The target was UPF0237 protein MROS_0416.

Target sequence: MKITEDIIRKITLETIEELGLGATKDEIKNAVRSKIETMNVDNIDLKNKSLDSGRVILTSFGLNKPGIVAAVTKALAENGCDILDLSQKIMGDFFTMIMIIDITASPKDLSEVQSEMQKVAEDLKIKIYLQHEDVFRFMHRI

Starting antibody Fv, numbered sequentially along each chain: VH: EVQLQESGPGLVKPGGSLSLSCAASGFTISEYDMSWVRQTPERGLEWVAYISLNGGRIYAPSTVKGRFTVSRDNAKNTLYLQMNSLTSEDTAVYYCAADLIPLMHYLEYWGQGTLVTVSS VL: DIQMTQSPASLSASVGDRVTITCRASENVNDDLAWYQQKPGKSPKLLVYNANTLKEGVPSRFSGSGSGTDFSLTISSLQPEDFATYYCQHNKGDSWTFGSGTKLEIK

The two are predicted to dock like this:
Amino acid sequence: MKITEDIIRKITLETIEELGLGATKDEIKNAVRSKIETMNVDNIDLKNKSLDSGRVILTSFGLNKPGIVAAVTKALAENGCDILDLSQKIMGDFFTMIMIIDITASPKDLSEVQSEMQKVAEDLKIKIYLQHEDVFRFMHRI
Amino acid sequence: EVQLQESGPGLVKPGGSLSLSCAASGFTISEYDMSWVRQTPERGLEWVAYISLNGGRIYAPSTVKGRFTVSRDNAKNTLYLQMNSLTSEDTAVYYCAADLIPLMHYLEYWGQGTLVTVSS
Amino acid sequence: DIQMTQSPASLSASVGDRVTITCRASENVNDDLAWYQQKPGKSPKLLVYNANTLKEGVPSRFSGSGSGTDFSLTISSLQPEDFATYYCQHNKGDSWTFGSGTKLEIK
């Protein structure tokens, strides 16, 4: 359920009525926050808490040529990423590759690593996508 | 369709008094915290009054406290500002405004403003 | 009262430019900060609240960032309709003050 400004306003009005004139501004704001967090707990957990874990799924595909894995793994190492697992399949002229990487020790966040890996993808003329592990698992269960 | 309309412009001498009103249409002010904000070119925007949706919370900054009194009549869908002991420093465009969400003090709806001039 | 210091006071830029406007609070205001846009002859329009929450209906080229005492409004690619004056406003506690404004002009 998407939390709109209108929904927040309605919840705030309801909370003011429930707590009455004796409630402080901060008590009302905290109660509203609590109600919104309950409504949105799975979405908030996916966006805010699980995206802080350092595990990332890298997926890549394109026309196969020598040195793709070496170039990708070199770039990951230069950005402080640890490679936990790698699987590659070659299908005719094409490759597919999935990696589990850990960016916890990286000085860069996921967005910055993603930016650097996009440069590598452009140089190699391949596709590289990074998704946080928890986002990847959520999407593949649906 | 949402509209806030302040009373027409006012001219008053120093030491005088003036009442402003703000009529709302397209929404019911009883569900909104309401404010008065004034603006001059030299001082910019200044919050001068706030009143909660039930009238239980009222705010005025020290620059106008004791001189300005905000009130609301939810049955008439109207906000008021009583201004007393006016000085030339009170010359400004006065806006009526409604909060996006009660208690958050972010102003979503604004009137067009009305000019108050305090001059000899 | 908490004073809000905006910089720059005025800024010239071209359509397509990336622009960043800053606001500094004299003491911690947590994330209790909003940004408003005002065009000449018009009333202010809320753009961003809670420091980084984009108001519904505001174009995604606008973004807010910061917390505590240092805040920024960024316009990623200026459009002709973005030339206006921008104000920050804190709402922490029982007083709520606006910054002095940043006038964004066409170069």

All structures and outcomes described here came from computation, and no affinity was measured.

The first mutant carried arginine in place of heavy Leu103, in CDR-H3, and came out ahead in the prediction. Leucine had rested against target Ile16 and Ile28. Arginine kept those contacts and added a hydrogen bond to the backbone of target Ala23, probably because it combines a long aliphatic stem with a polar tip. Elsewhere, heavy Met104 reached target Ile28, and light Asp31 formed salt bridges with target Lys29 and Arg33. This mutant became the baseline.

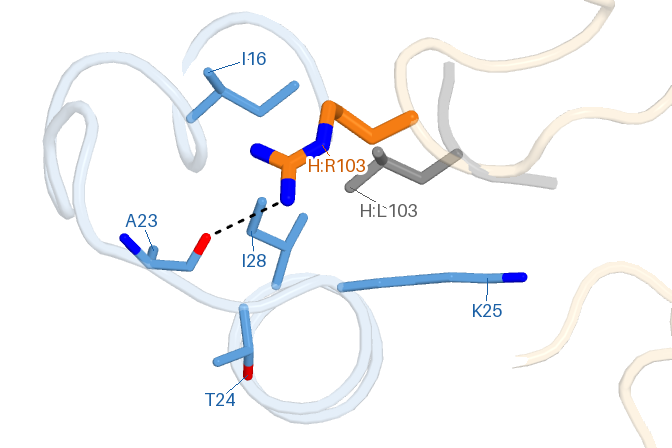
Arginine (orange) in place of heavy Leu103 (gray), with target residues including Ile16, Ala23 and Ile28 in blue. Dashes in these pictures mark polar contacts in a single prediction; the discussion ignores those that don't recur across predictions.

Arginine in place of the neighboring heavy Pro102 was predicted to impair binding severely. Proline had nestled against the target helix bearing Arg9, Thr12 and Leu13, whereas the mutant could not be placed reliably on the target. Lost loop rigidity, added bulk or repulsion from target Arg9 may have been responsible. Proline stayed.

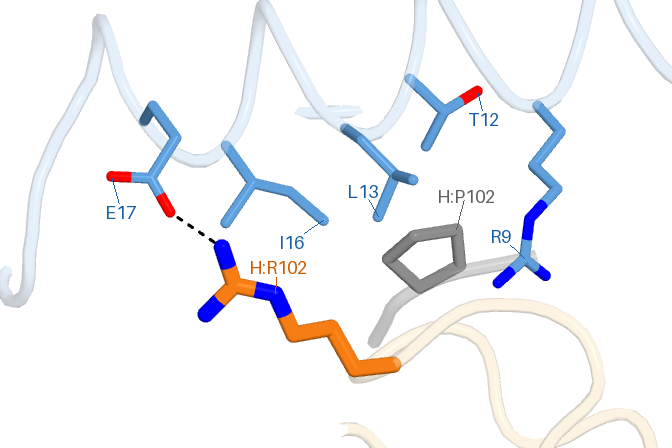
Arginine in place of heavy Pro102, with target Arg9, Thr12 and Leu13.

With lysine in place of light Asn50, in CDR-L2, the design came out far behind in the prediction and was set aside. Asparagine had only grazed target Lys29, and with lysine no dependable binding arrangement emerged. A positive charge so near target Lys29 and Arg33 was plausibly repelled.

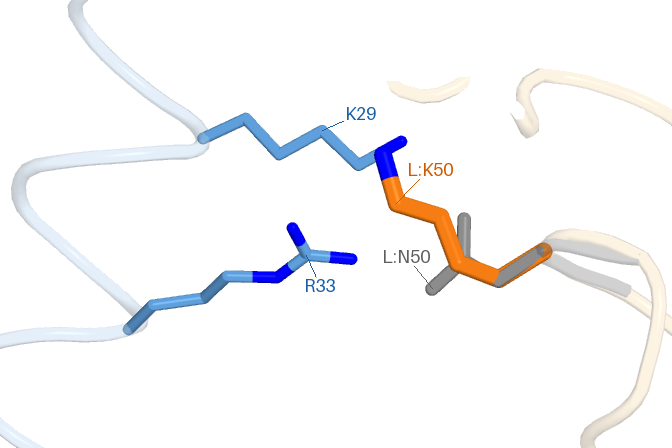
Lysine in place of light Asn50, overlaid on the baseline pose beside target Lys29 and Arg33.

Leucine in place of heavy Arg57, in CDR-H2, left predicted binding essentially unchanged. In the baseline, arginine formed a hydrogen bond to the backbone of target Leu21, while leucine found no lasting partner. That bond apparently contributed little, and the baseline was kept.

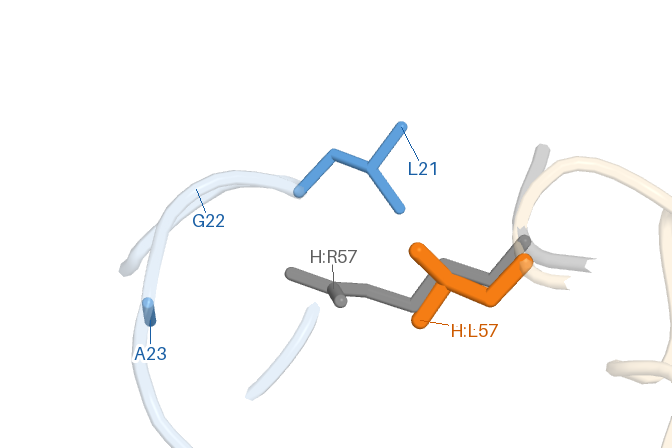
Leucine in place of heavy Arg57, with target Leu21, Gly22 and Ala23.

Tyrosine in place of light Asn50 was predicted to improve binding. Where asparagine had made only glancing contact, tyrosine lay against target Lys29 and Arg33. An aromatic ring offers such long, basic side chains a broad surface without a repelling charge, which could explain the contrast with lysine. The mutation joined the baseline.

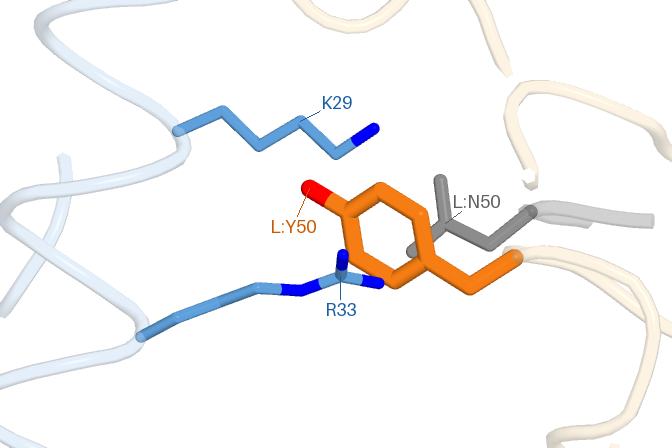
Tyrosine in place of light Asn50, with target Lys29 and Arg33.

A mutant with leucine in place of light Tyr49, a framework residue, came out behind in the prediction. Tyrosine had both leaned on target Glu5 and formed a hydrogen bond with it. Leucine, shorter and lacking a hydroxyl, maintained no contact with the target, a likely reason for the decline. Tyrosine was retained.

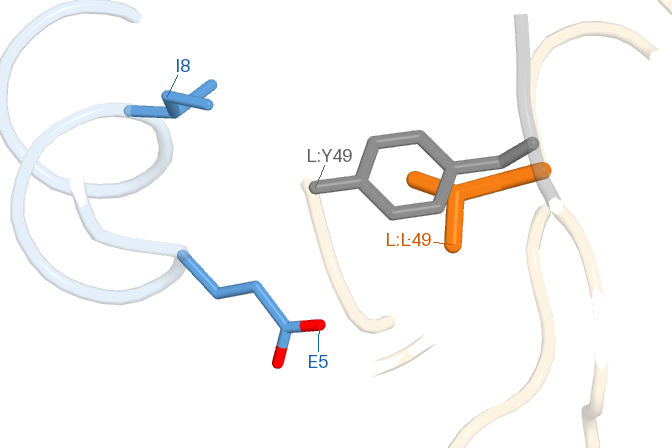
Leucine in place of light Tyr49, with target Glu5 and Ile8.

Aspartate in place of heavy Arg103 fell far behind in the prediction. Arginine had spanned target Ile16, Ile28 and the backbone of Ala23, but this mutant yielded no trustworthy model of the complex. Aspartate probably suited the site poorly because it lacks both the nonpolar surface shared by leucine and arginine and the latter's hydrogen bond donors. Arginine remained.

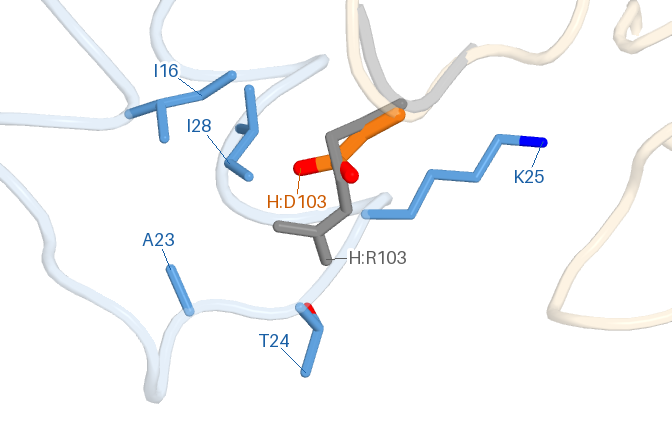
Aspartate in place of heavy Arg103, with target Ile16, Ala23 and Ile28.

Putting tryptophan in place of light Asp32, in CDR-L1, was predicted to impair binding greatly. Aspartate had formed a salt bridge with target Lys29, despite lying near the similarly charged target Asp26. With tryptophan, the antibody's placement became uncertain. This mutant alone could not separate the loss of charge from the gain in bulk, and it was dropped.

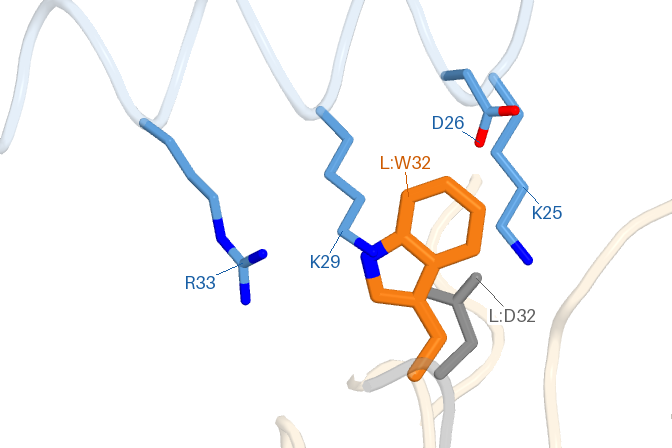
Tryptophan in place of light Asp32, overlaid on the baseline pose near target Lys25, Asp26 and Lys29.

Arginine in place of heavy Glu31, in CDR-H1, came out about level in the prediction and was not adopted. Although glutamate had formed a salt bridge with target Arg9 in the starting design, in the current baseline it held that residue through a hydrogen bond from its own backbone. Arginine preserved this bond, which may explain why reversing the charge mattered so little.

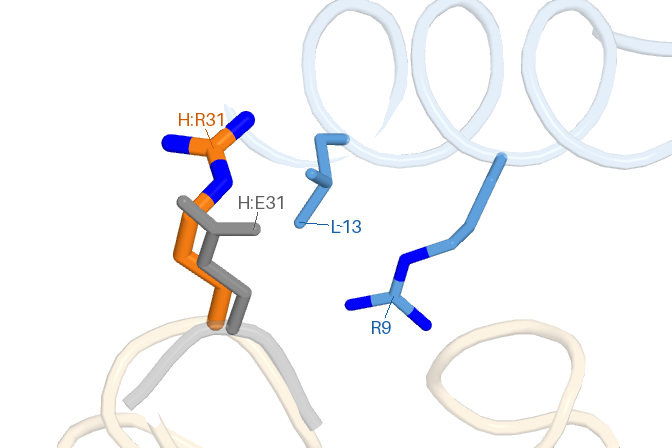
Arginine in place of heavy Glu31, with target Arg9 and Leu13.

With phenylalanine in place of heavy Ile101, in CDR-H3, the design came out ahead in the prediction. Isoleucine had touched target Ile8 and Thr12, while the ring covered target Glu5, Ile8 and Arg9. Heavy Pro102 also gained contact with target Ile16, and heavy Arg57 lost its bond to target Leu21. The larger, flatter side chain seemed to fit the helix surface better, and this mutant became the baseline.

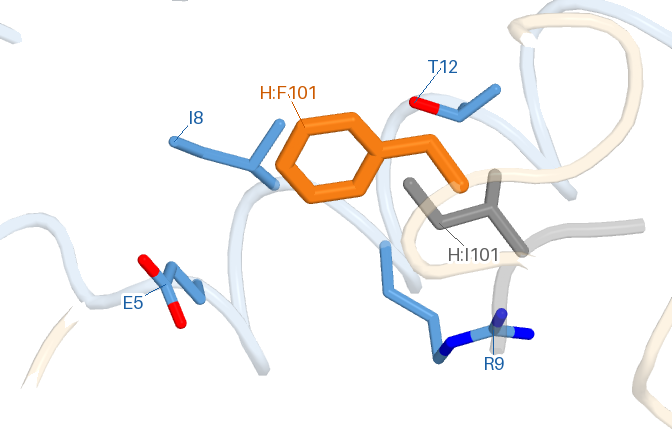
Phenylalanine in place of heavy Ile101, with target Glu5, Ile8, Arg9 and Thr12.

Methionine in place of heavy Glu31 made no appreciable difference to predicted binding. The backbone hydrogen bond to target Arg9 persisted, methionine added contact with target Leu13, and heavy Arg57 regained its bond to target Leu21. As with arginine here, the side chain's identity appeared unimportant, and glutamate stayed.

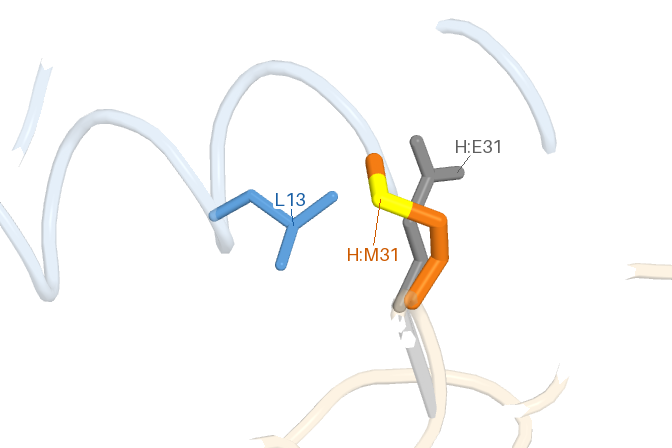
Methionine in place of heavy Glu31 near target Leu13, with the baseline overlaid on the mutant's pose.

For asparagine in place of light Asp32, the prediction was sharply impaired binding. Aspartate had paired with target Lys29, and without it no reliable complex was obtained. Because asparagine is nearly the same size but neutral, the result pointed to the negative charge as the essential feature, and suggested that bulk was not needed to explain the tryptophan result. Aspartate was kept.

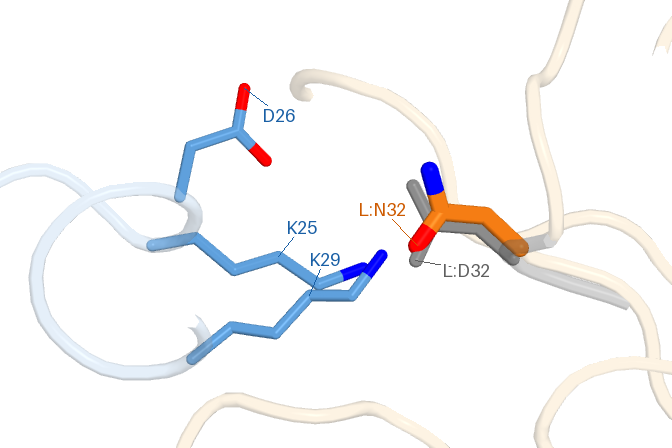
Asparagine in place of light Asp32, overlaid on the baseline pose near target Lys25, Asp26 and Lys29.

Tyrosine in place of light Glu56, in CDR-L2, came out behind in the prediction. Glutamate had lain against target Glu5 and accepted a hydrogen bond from its backbone, despite their like charges. Tyrosine kept only a separate bond from its own backbone to that residue and touched target Ile142 instead. The lost interactions apparently outweighed any relief from repulsion, and the baseline stood.

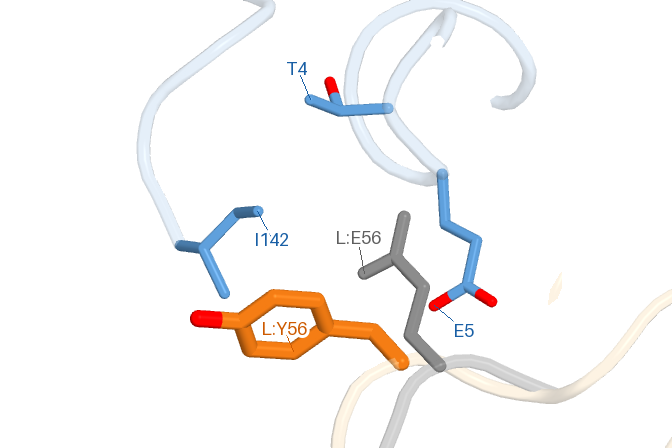
Tyrosine in place of light Glu56, with target Thr4, Glu5 and Ile142.

Glutamate in place of light Asp31, in CDR-L1, was predicted to impair binding and was not carried forward. The salt bridges to target Lys29 and Arg33 disappeared, leaving the residue without a consistent partner, although heavy Arg57 recovered its bond to target Leu21. Since the charge was unchanged, the extra methylene probably put the carboxylate out of position.

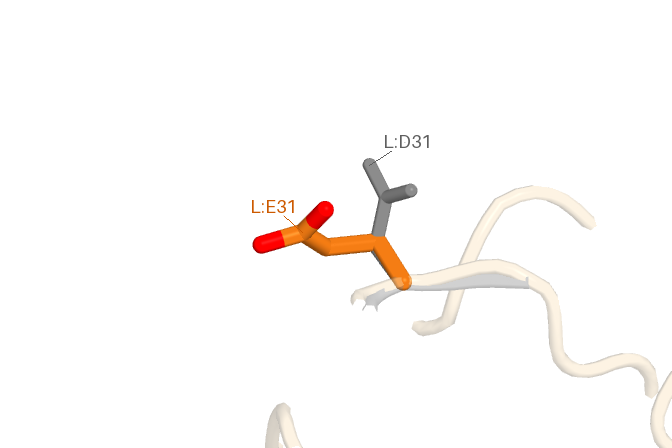
Glutamate in place of light Asp31, with the baseline overlaid on the mutant's pose and no target residue near enough to draw.

A mutant with leucine in place of heavy Met104, in CDR-H3, came out far behind in the prediction. Methionine had fitted among target Lys25, Ile28 and Lys29, of which leucine reached only Lys29. Light Asn91 also lost a hydrogen bond to target Lys25. New bonds from the light Gly93 backbone to that lysine and from heavy Arg57 to target Leu21 did not compensate. Branched leucine seemed unable to follow the surface as flexible methionine had, and methionine remained.

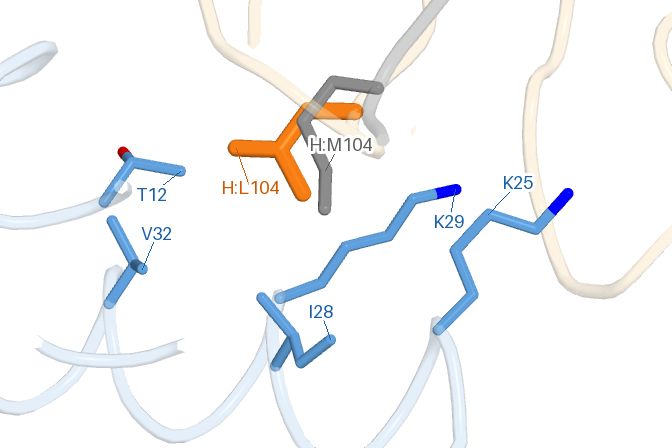
Leucine in place of heavy Met104, with target Lys25, Ile28 and Lys29.

The best design overall combined arginine in place of heavy Leu103, tyrosine in place of light Asn50 and phenylalanine in place of heavy Ile101. It came out far ahead of the starting antibody in the prediction, although confidence in its modelled interface was moderate.

Final sequence: VH: EVQLQESGPGLVKPGGSLSLSCAASGFTISEYDMSWVRQTPERGLEWVAYISLNGGRIYAPSTVKGRFTVSRDNAKNTLYLQMNSLTSEDTAVYYCAADLFPRMHYLEYWGQGTLVTVSS VL: DIQMTQSPASLSASVGDRVTITCRASENVNDDLAWYQQKPGKSPKLLVYYANTLKEGVPSRFSGSGSGTDFSLTISSLQPEDFATYYCQHNKGDSWTFGSGTKLEIK

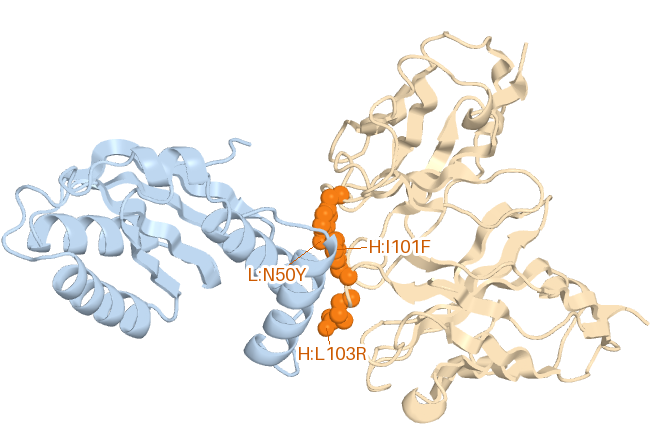
The final complex, with the target in pale blue, the antibody in pale orange and the mutated side chains as orange spheres.

Against this target, the predictions favored a CDR-H3 fitted closely to the helices: an aromatic ring at heavy 101 over target Glu5, Ile8 and Arg9, proline at heavy 102, a long hydrogen bond donor at heavy 103 reaching past target Ile16 and Ile28 to Ala23, and flexible methionine at heavy 104. Around target Lys29 and Arg33, they favored short acidic side chains at light 31 and 32 and a neutral aromatic at light 50. Target Glu5 was best served by the hydrogen bonds of light Tyr49 and Glu56, alongside a salt bridge from light Lys55, which was never varied. Heavy 31 and 57 tolerated the mutations tried.

The predictions disfavored positive charge at heavy 102 or light 50, a short acid at heavy 103, loss of charge at light 32, and loss of the side-chain hydrogen bonds to target Glu5. Even conservative exchanges, glutamate at light 31 and leucine at heavy 104, were computed to be costly, suggesting that length and shape mattered as well as chemical class.